# Designing a minibinder against YbeY

The target was the endoribonuclease YbeY from a Cloacimonadota bacterium, a member of a family involved in ribosomal RNA maturation.

Target sequence: MNTPKIKTQIENCSQYIIDEKIFFDVLKLIIQQEKLDEDSSVFLRLTDDDSIKILNKKYLGRDEFTDVISFSAEIPQSSFLGNIIIDVNVANRQKGMATFKDELQKLFLHALLHLLGYDHLAEKKMLEMSEKEQQYLNIIREK

The starting binder had 64 residues, forming two helices and a short strand.

Starting sequence: EREPLSRRAFRLYLALLKLIKRRKGSSDPEEIRRIEAELREVAREFQRFARRHGIRAYFDRRRR

The site spanned the target helix from Ser51 to Tyr59, neighbouring strands carrying Phe43, Phe71 and Ile85, and an exposed strand edge around Val68 and Ser70. The binder's helices lay across this surface, and its strand paired with that edge.

All structures and outcomes here are model predictions, untested by experiment. Each variant was built on and compared with the working design, the best up to that point.

## 1. Phe10Leu + Arg23Tyr

In the binder's first helix, Phe10 rested against target Phe43, Phe71, Asn83 and Ile85, while Arg23 sat near the like-charged target Lys58. The pair lowered predicted affinity and was dropped. The variant had no reliable bound structure. Short, branched leucine may have filled the hydrophobic patch poorly, though the tyrosine could also have been responsible.

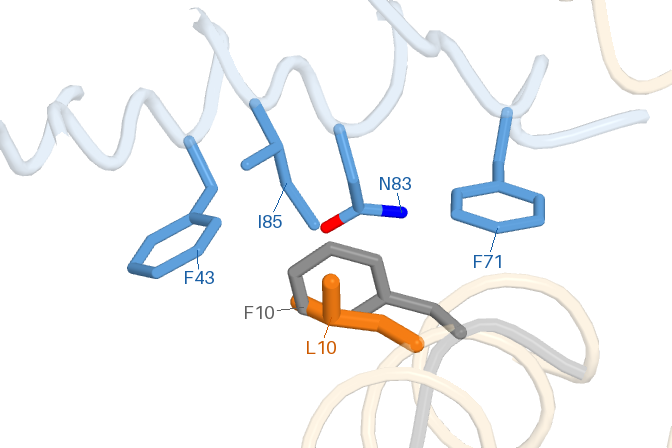
Phe10Leu beside target Phe43, Phe71, Asn83 and Ile85, with the old side chain gray, the new one orange and target residues blue. Throughout, dashed lines are the polar contacts of just the one model drawn; the text goes by what most predictions agree on, which may be fewer bonds.

## 2. Leu16Ala + Asp60Asn

Leu16, in the first helix, touched target Leu55. On the strand, Asp60 paired with the backbone of target Val68 and hydrogen-bonded to target His110. The computed effect on binding was positive, and both mutations entered the working design.

Ala16 still reached target Leu55. Asn60 kept the pairing and lay against target His110, without the hydrogen bond in this model. Removing a negative charge near target Asp67 may have helped, but neither mutation was tested alone.

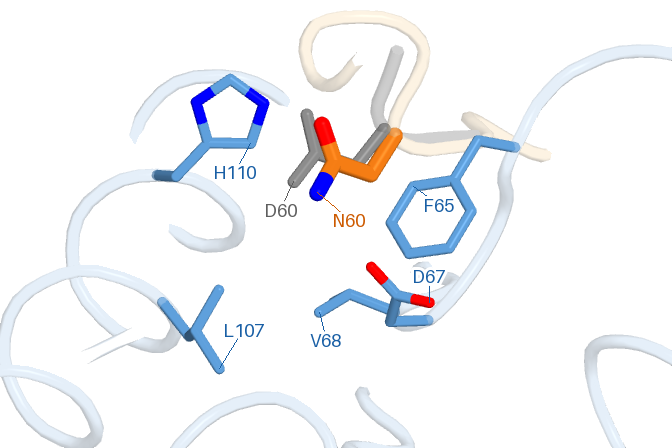
Asp60Asn with target Asp67, Val68 and His110.

## 3. Phe10Met + Ala57Val + Arg64Gln

Phe10 occupied the hydrophobic patch, strand residue Ala57 touched target Phe71, and terminal Arg64 had no lasting contact. These mutations were expected to improve binding, and all were carried forward.

Met10 retained phenylalanine's partners, Val57 stayed on target Phe71, and Gln64 met target Phe65. Binder Pro4 also gained target Ile6 and Phe80. Flexible methionine and the larger valine may have fitted around target Phe71 more closely, although the credit could not be divided.

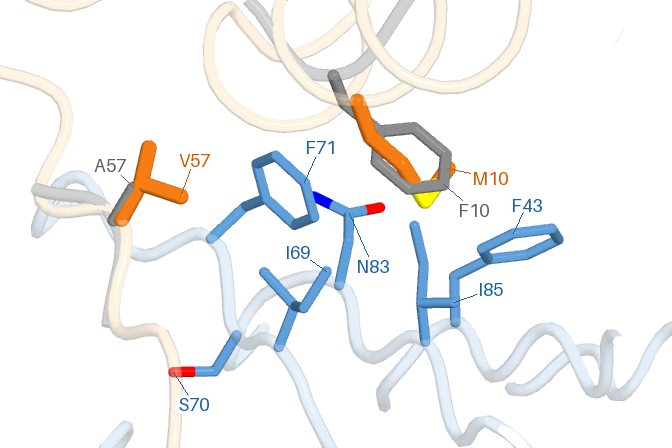
Phe10Met and Ala57Val around target Phe43, Phe71 and Ile85.

## 4. Glu1Ser + Asn60Pro

Glu1 made no stable contact. In the working design, Asn60 formed backbone hydrogen bonds with target Asp67 and Val68, and further ones to target Asp67 and His110. The model expected diminished binding, so the variant was set aside.

Ser1 remained free. Pro60 touched target Val68 and His110 but lost the hydrogen bonds. Proline has no backbone NH to donate, which probably loosened the strand pairing.

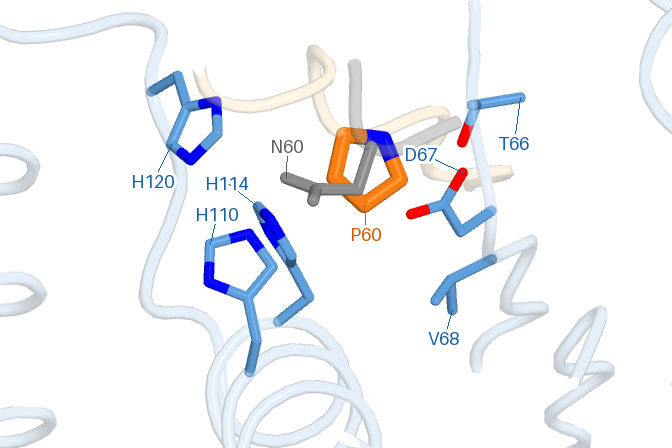
Asn60Pro near target Asp67, Val68 and His110.

## 5. Arg7Tyr + Arg56Leu

Arg7, early in the first helix, lay against target Phe43 and Asn83. Arg56, at the start of the strand, hydrogen-bonded to target Ser72. Predicted binding was poorer with this pair, and neither was kept.

Tyr7 added target Phe80 and Leu56 preserved the backbone pairing, but binder Tyr58 lost its hydrogen bond to target His114. Leucine may have been ill suited to the polar surroundings near target Glu74, though the contacts gave no clear cause.

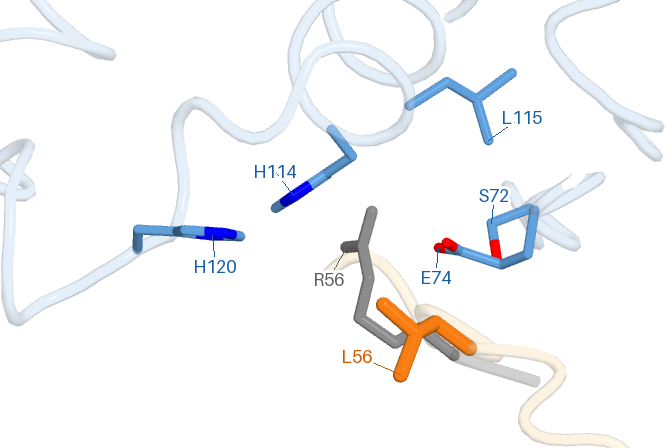
Arg56Leu with target Ser72, Glu74 and His114.

## 6. Leu39Tyr + Phe59Leu

Leu39, in the second helix, leaned on target Tyr59. Binder Phe59 extended from the strand to target Asn56, Arg62, Thr66 and Ile69. Modelled affinity fell sharply, and the working design was retained.

No dependable complex emerged. Leucine may have underfilled the aromatic ring's space, tyrosine may have crowded the target helix, or both.

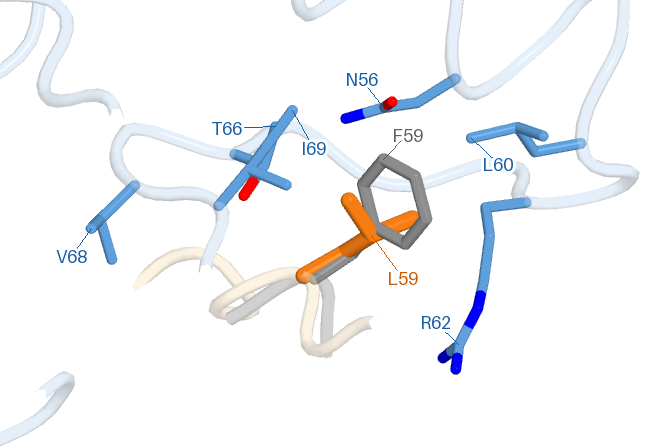
Phe59Leu among target Asn56, Arg62, Thr66 and Ile69.

## 7. Leu39Phe + Gln64Arg

Leu39 contacted target Tyr59, and Gln64, at the binder's tail, contacted target Phe65. The predicted effect was strongly negative, and both mutations were discarded.

Phe39 reached target Leu55 as well as Tyr59, but binder Arg40 lost that tyrosine. Arg64 left target Phe65 and only grazed target Gln94. Together with variant 6, this suggested that a ring was too bulky at position 39, though the tail may have contributed.

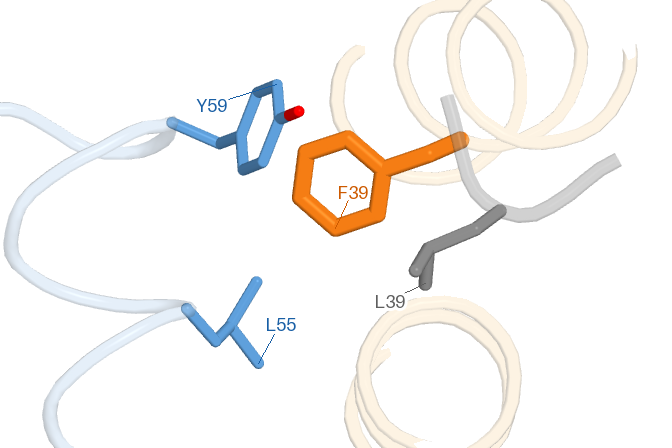
Leu39Phe beside target Leu55 and Tyr59.

## 8. Ile20Val + Asn60Pro + Arg62Gly

Ile20, in the first helix, touched target Ser51, Ile54 and Leu55, and Asn60 held the strand edge. In the tail, binder Arg62 paired with the backbone of target Phe65 and touched target Asp67, Val90 and Gln94. The combination was expected to weaken binding and was not adopted.

Val20 kept the same partners, while Gly62 made almost no contact. Pro60 hydrogen-bonded through its backbone to target Thr66 but again lost the pairing, making it the likeliest cause.

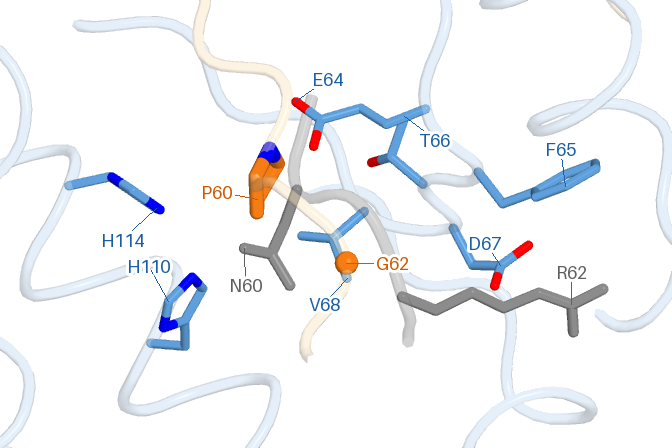
Asn60Pro and Arg62Gly along target Phe65, Thr66, Asp67 and Val68.

## 9. Tyr13Arg + Lys21His + Ala43Leu

Tyr13, midway along the first helix, nestled among target Leu55, Leu60, Ile69, Phe71 and Ile85 and hydrogen-bonded to target Asn56. Lys21 skimmed target Ser51, and Ala43 in the second helix skimmed target Tyr59 and Leu60. The model expected greatly diminished binding, and the variant was dropped.

The binder could not be placed with confidence. Burying a charge in the tyrosine's hydrophobic pocket was a plausible reason, possibly compounded by the bulk of Leu43.

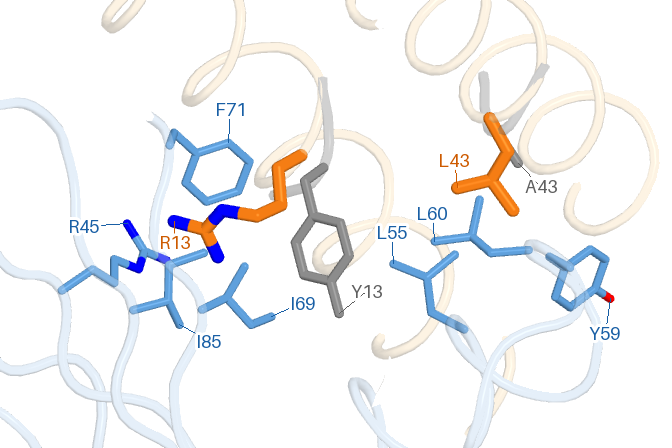
Tyr13Arg and Ala43Leu, laid onto the earlier design's pose, with target Leu55, Tyr59, Leu60 and Phe71.

## 10. Leu14Phe + Ile20Val

Both positions lay in the first helix, with Leu14 against target Arg45 and Ile85, and Ile20 against target Ser51, Ile54 and Leu55. Binding was predicted to be better, and this became the working design.

Phe14 kept leucine's partners, and Val20 added target Tyr59. Binder Leu17 and Lys24 gained target Asp49 and Ile54, respectively. A flat ring can stack against arginine, and the smaller valine may have let the helices settle closer. The result also pointed away from Val20 as the problem in variant 8.

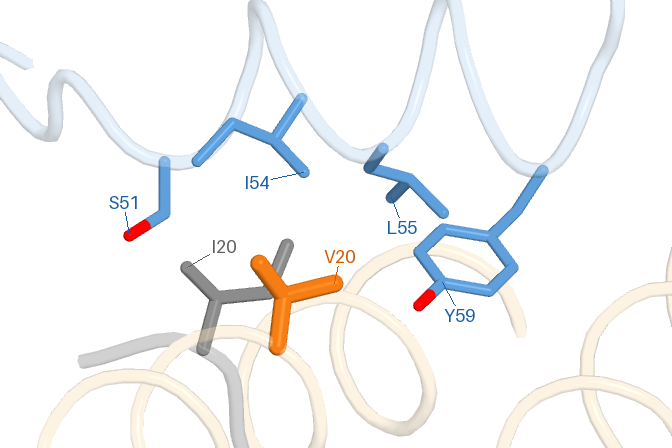
Ile20Val with target Ser51, Ile54, Leu55 and Tyr59.

## 11. Arg56Glu + Arg62Lys

Arg56 now formed salt bridges with target Glu74 and Asp119 and hydrogen bonds to target Ser72 and the His114 backbone. Binder Arg62 touched target Gln94. Computed affinity dropped far below that of the working design, which stayed in place.

Glu56 retained only the backbone pairing with target Ser72, while Lys62 touched target Phe65 and Gln94. Reversing the charge beside acidic target residues probably turned attraction into repulsion, consistent with the milder loss in the variant carrying neutral Leu56.

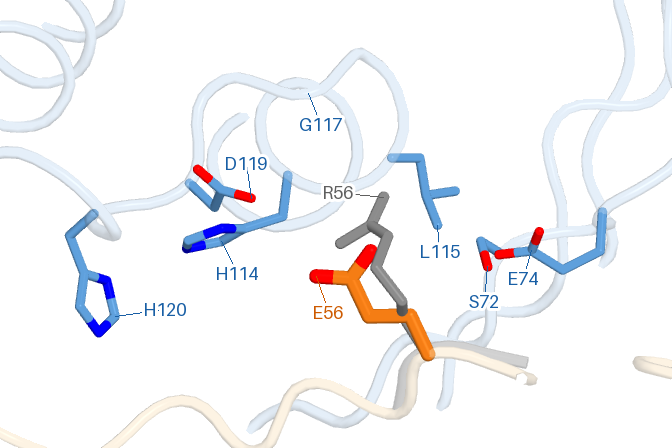
Arg56Glu near target Ser72, Glu74 and Asp119.

## 12. Glu36Ile + Gly54Arg

Glu36, in the second helix, touched and hydrogen-bonded to target Tyr59. Gly54, in the loop before the strand, brushed target Glu74. The modelled effect was roughly neutral, and neither mutation was taken up.

Ile36 had only slight contact with the tyrosine, and Arg54 formed no salt bridge with the glutamate. Exposed polar contacts compete with water, which may explain why the lost hydrogen bond mattered little.

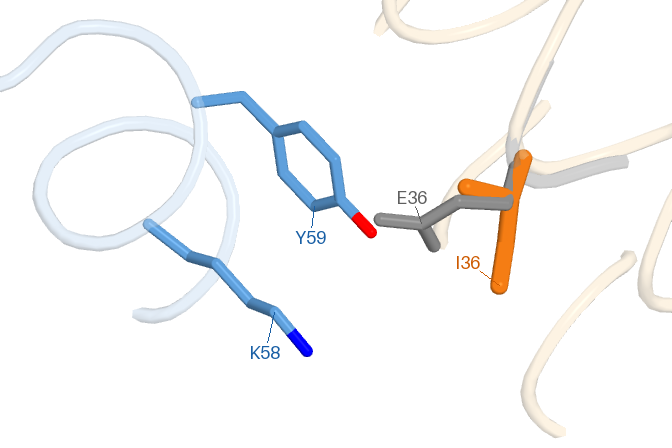
Glu36Ile beside target Lys58 and Tyr59.

## 13. Leu39Val + Arg61Gly + Arg62Gly

Leu39 rested on target Tyr59. In the binder's tail, Arg61 formed a salt bridge with target Asp63, and Arg62 touched target Gln94. These mutations were expected to leave binding about as it was, so the working design was unchanged.

Val39 still touched the tyrosine. Gly61 lost the salt bridge, while Gly62 made a backbone hydrogen bond with target Phe65. The tail's arginines appeared dispensable, which strengthened the case against Pro60 in variant 8.

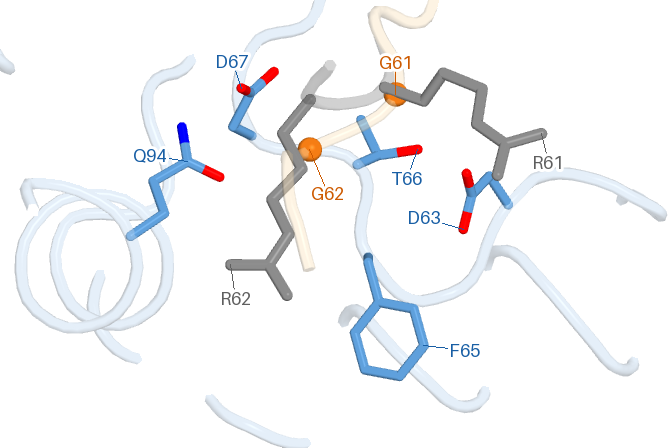
Arg61Gly and Arg62Gly near target Asp63, Phe65 and Gln94.

## 14. Arg7Thr + Ile55Val

Arg7 touched target Phe43 and Asn83, hydrogen-bonding to the latter through its backbone. Ile55, just before the strand, had marginal contact with target Ser72. The model expected improved binding, and both mutations were kept.

Thr7 gave up the packing but added a side-chain hydrogen bond to target Asn83. Val55 stayed peripheral, near target Phe71 and Ser72. A short hydroxyl-bearing residue may have suited the asparagine better than arginine or tyrosine, though Val55 could have contributed.

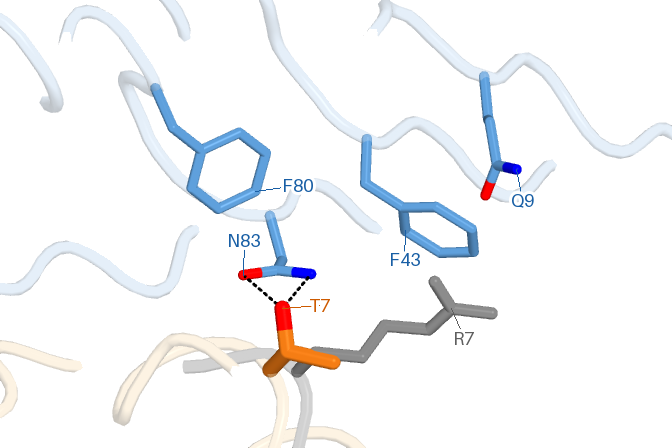
Arg7Thr with target Phe43, Phe80 and Asn83.

## 15. Pro4Ser + Tyr13Glu

Pro4, ahead of the first helix, sat against target Ile6, Ile75 and Phe80. Tyr13 filled its pocket, now also touching target Ile52. Predicted binding was much poorer, and the pair was rejected.

The model found no convincing binding mode. As with arginine, a charge at position 13 was probably costly to bury, and serine may also have weakened the proline's nonpolar contacts.

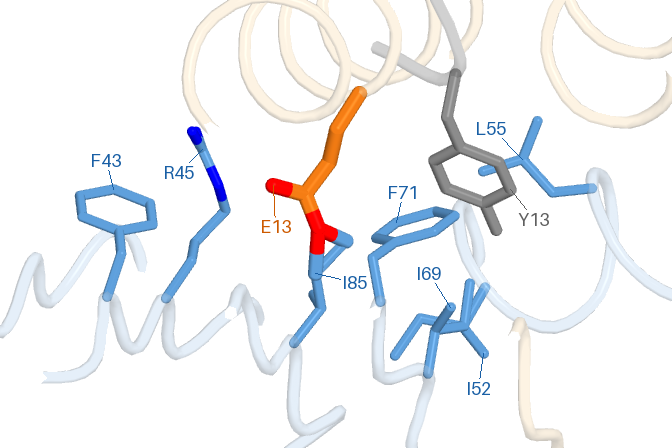
Tyr13Glu among target Ile52, Leu55, Ile69, Phe71 and Ile85.

## 16. Leu39Val + Arg40Lys

Leu39 and Arg40, neighbours in the second helix, both lay against target Tyr59. Modelled affinity stayed near baseline, and the mutations were not carried forward.

Both replacements still touched the tyrosine, although binder Glu36 lost it. These conservative substitutions apparently supplied enough aliphatic surface to cover the ring.

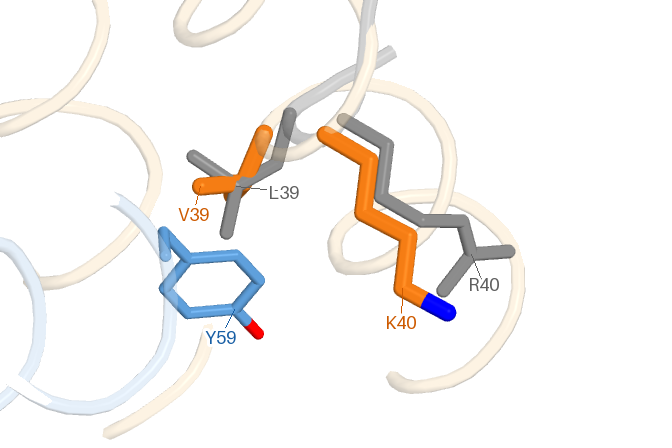
Leu39Val and Arg40Lys beside target Tyr59.

## 17. Ala9Lys + Leu17Arg + Glu36Met

In the first helix, Ala9 touched target Phe71, and Leu17 touched target Ser51, Ile52 and Leu55. Glu36 engaged target Tyr59 and formed a salt bridge with target Lys58. The computed effect was strongly negative, and the variant was discarded.

No trustworthy complex was obtained. Since position 36 had tolerated isoleucine, the long, charged side chains at 9 and 17, both facing hydrophobic surface, were the likelier causes.

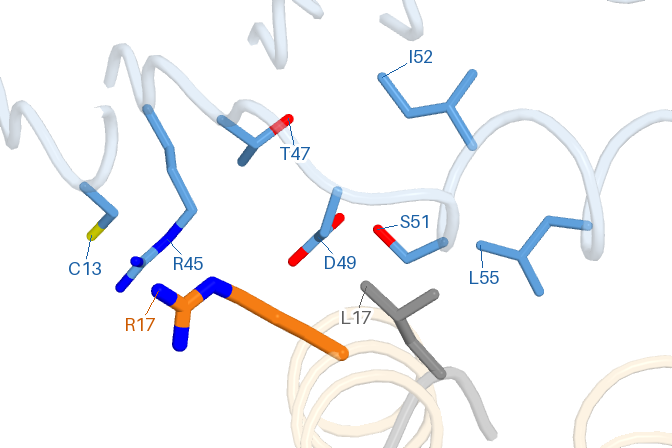
Leu17Arg with target Ser51, Ile52 and Leu55.

## Final design

The best design overall was variant 14, which accumulated the mutations of variants 2, 3, 10 and 14. It was predicted to bind far better than the starting design, with a confidently modelled interface.

Final sequence: EREPLSTRAMRLYFAALKLVKRRKGSSDPEEIRRIEAELREVAREFQRFARRHGVRVYFNRRRQ

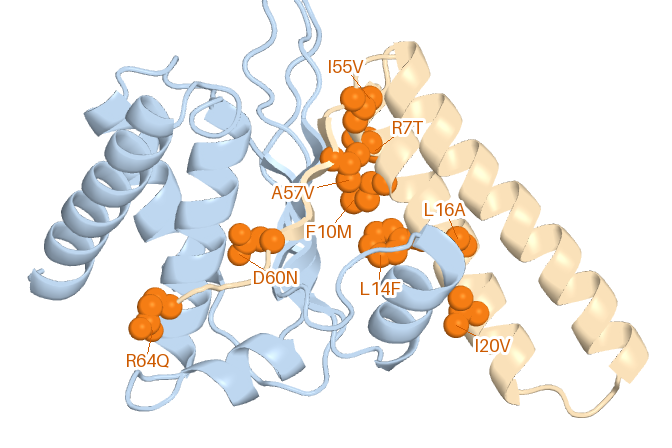
The final complex, with the target pale blue, the binder pale orange and side chains differing from the start shown as orange spheres.

## What the predictions favored

Because mutations came in groups, preferences at single positions remained inferences. The predictions favored a largely hydrophobic first helix centred on binder Tyr13, which filled the pocket around target Leu55, Ile69 and Phe71 and hydrogen-bonded to target Asn56. Around it, the binder fared best with methionine at 10, phenylalanine at 14, leucine at 17, small nonpolar residues at 9, 16 and 20, and threonine at 7 facing target Asn83.

Along the binder's strand, they favored intact backbone pairing, arginine at 56 near target Glu74 and Asp119, valine at 57, phenylalanine at 59 and neutral asparagine at 60. Leucine or valine sufficed at binder position 39, and positions 36, 40, 54, 61 and 62 tolerated the substitutions seen in the neutral variants.

The binder features to avoid, on these predictions, were charges at 9, 13 or 17, an aromatic ring at 39, loss of the positive charge at 56, and proline at 60.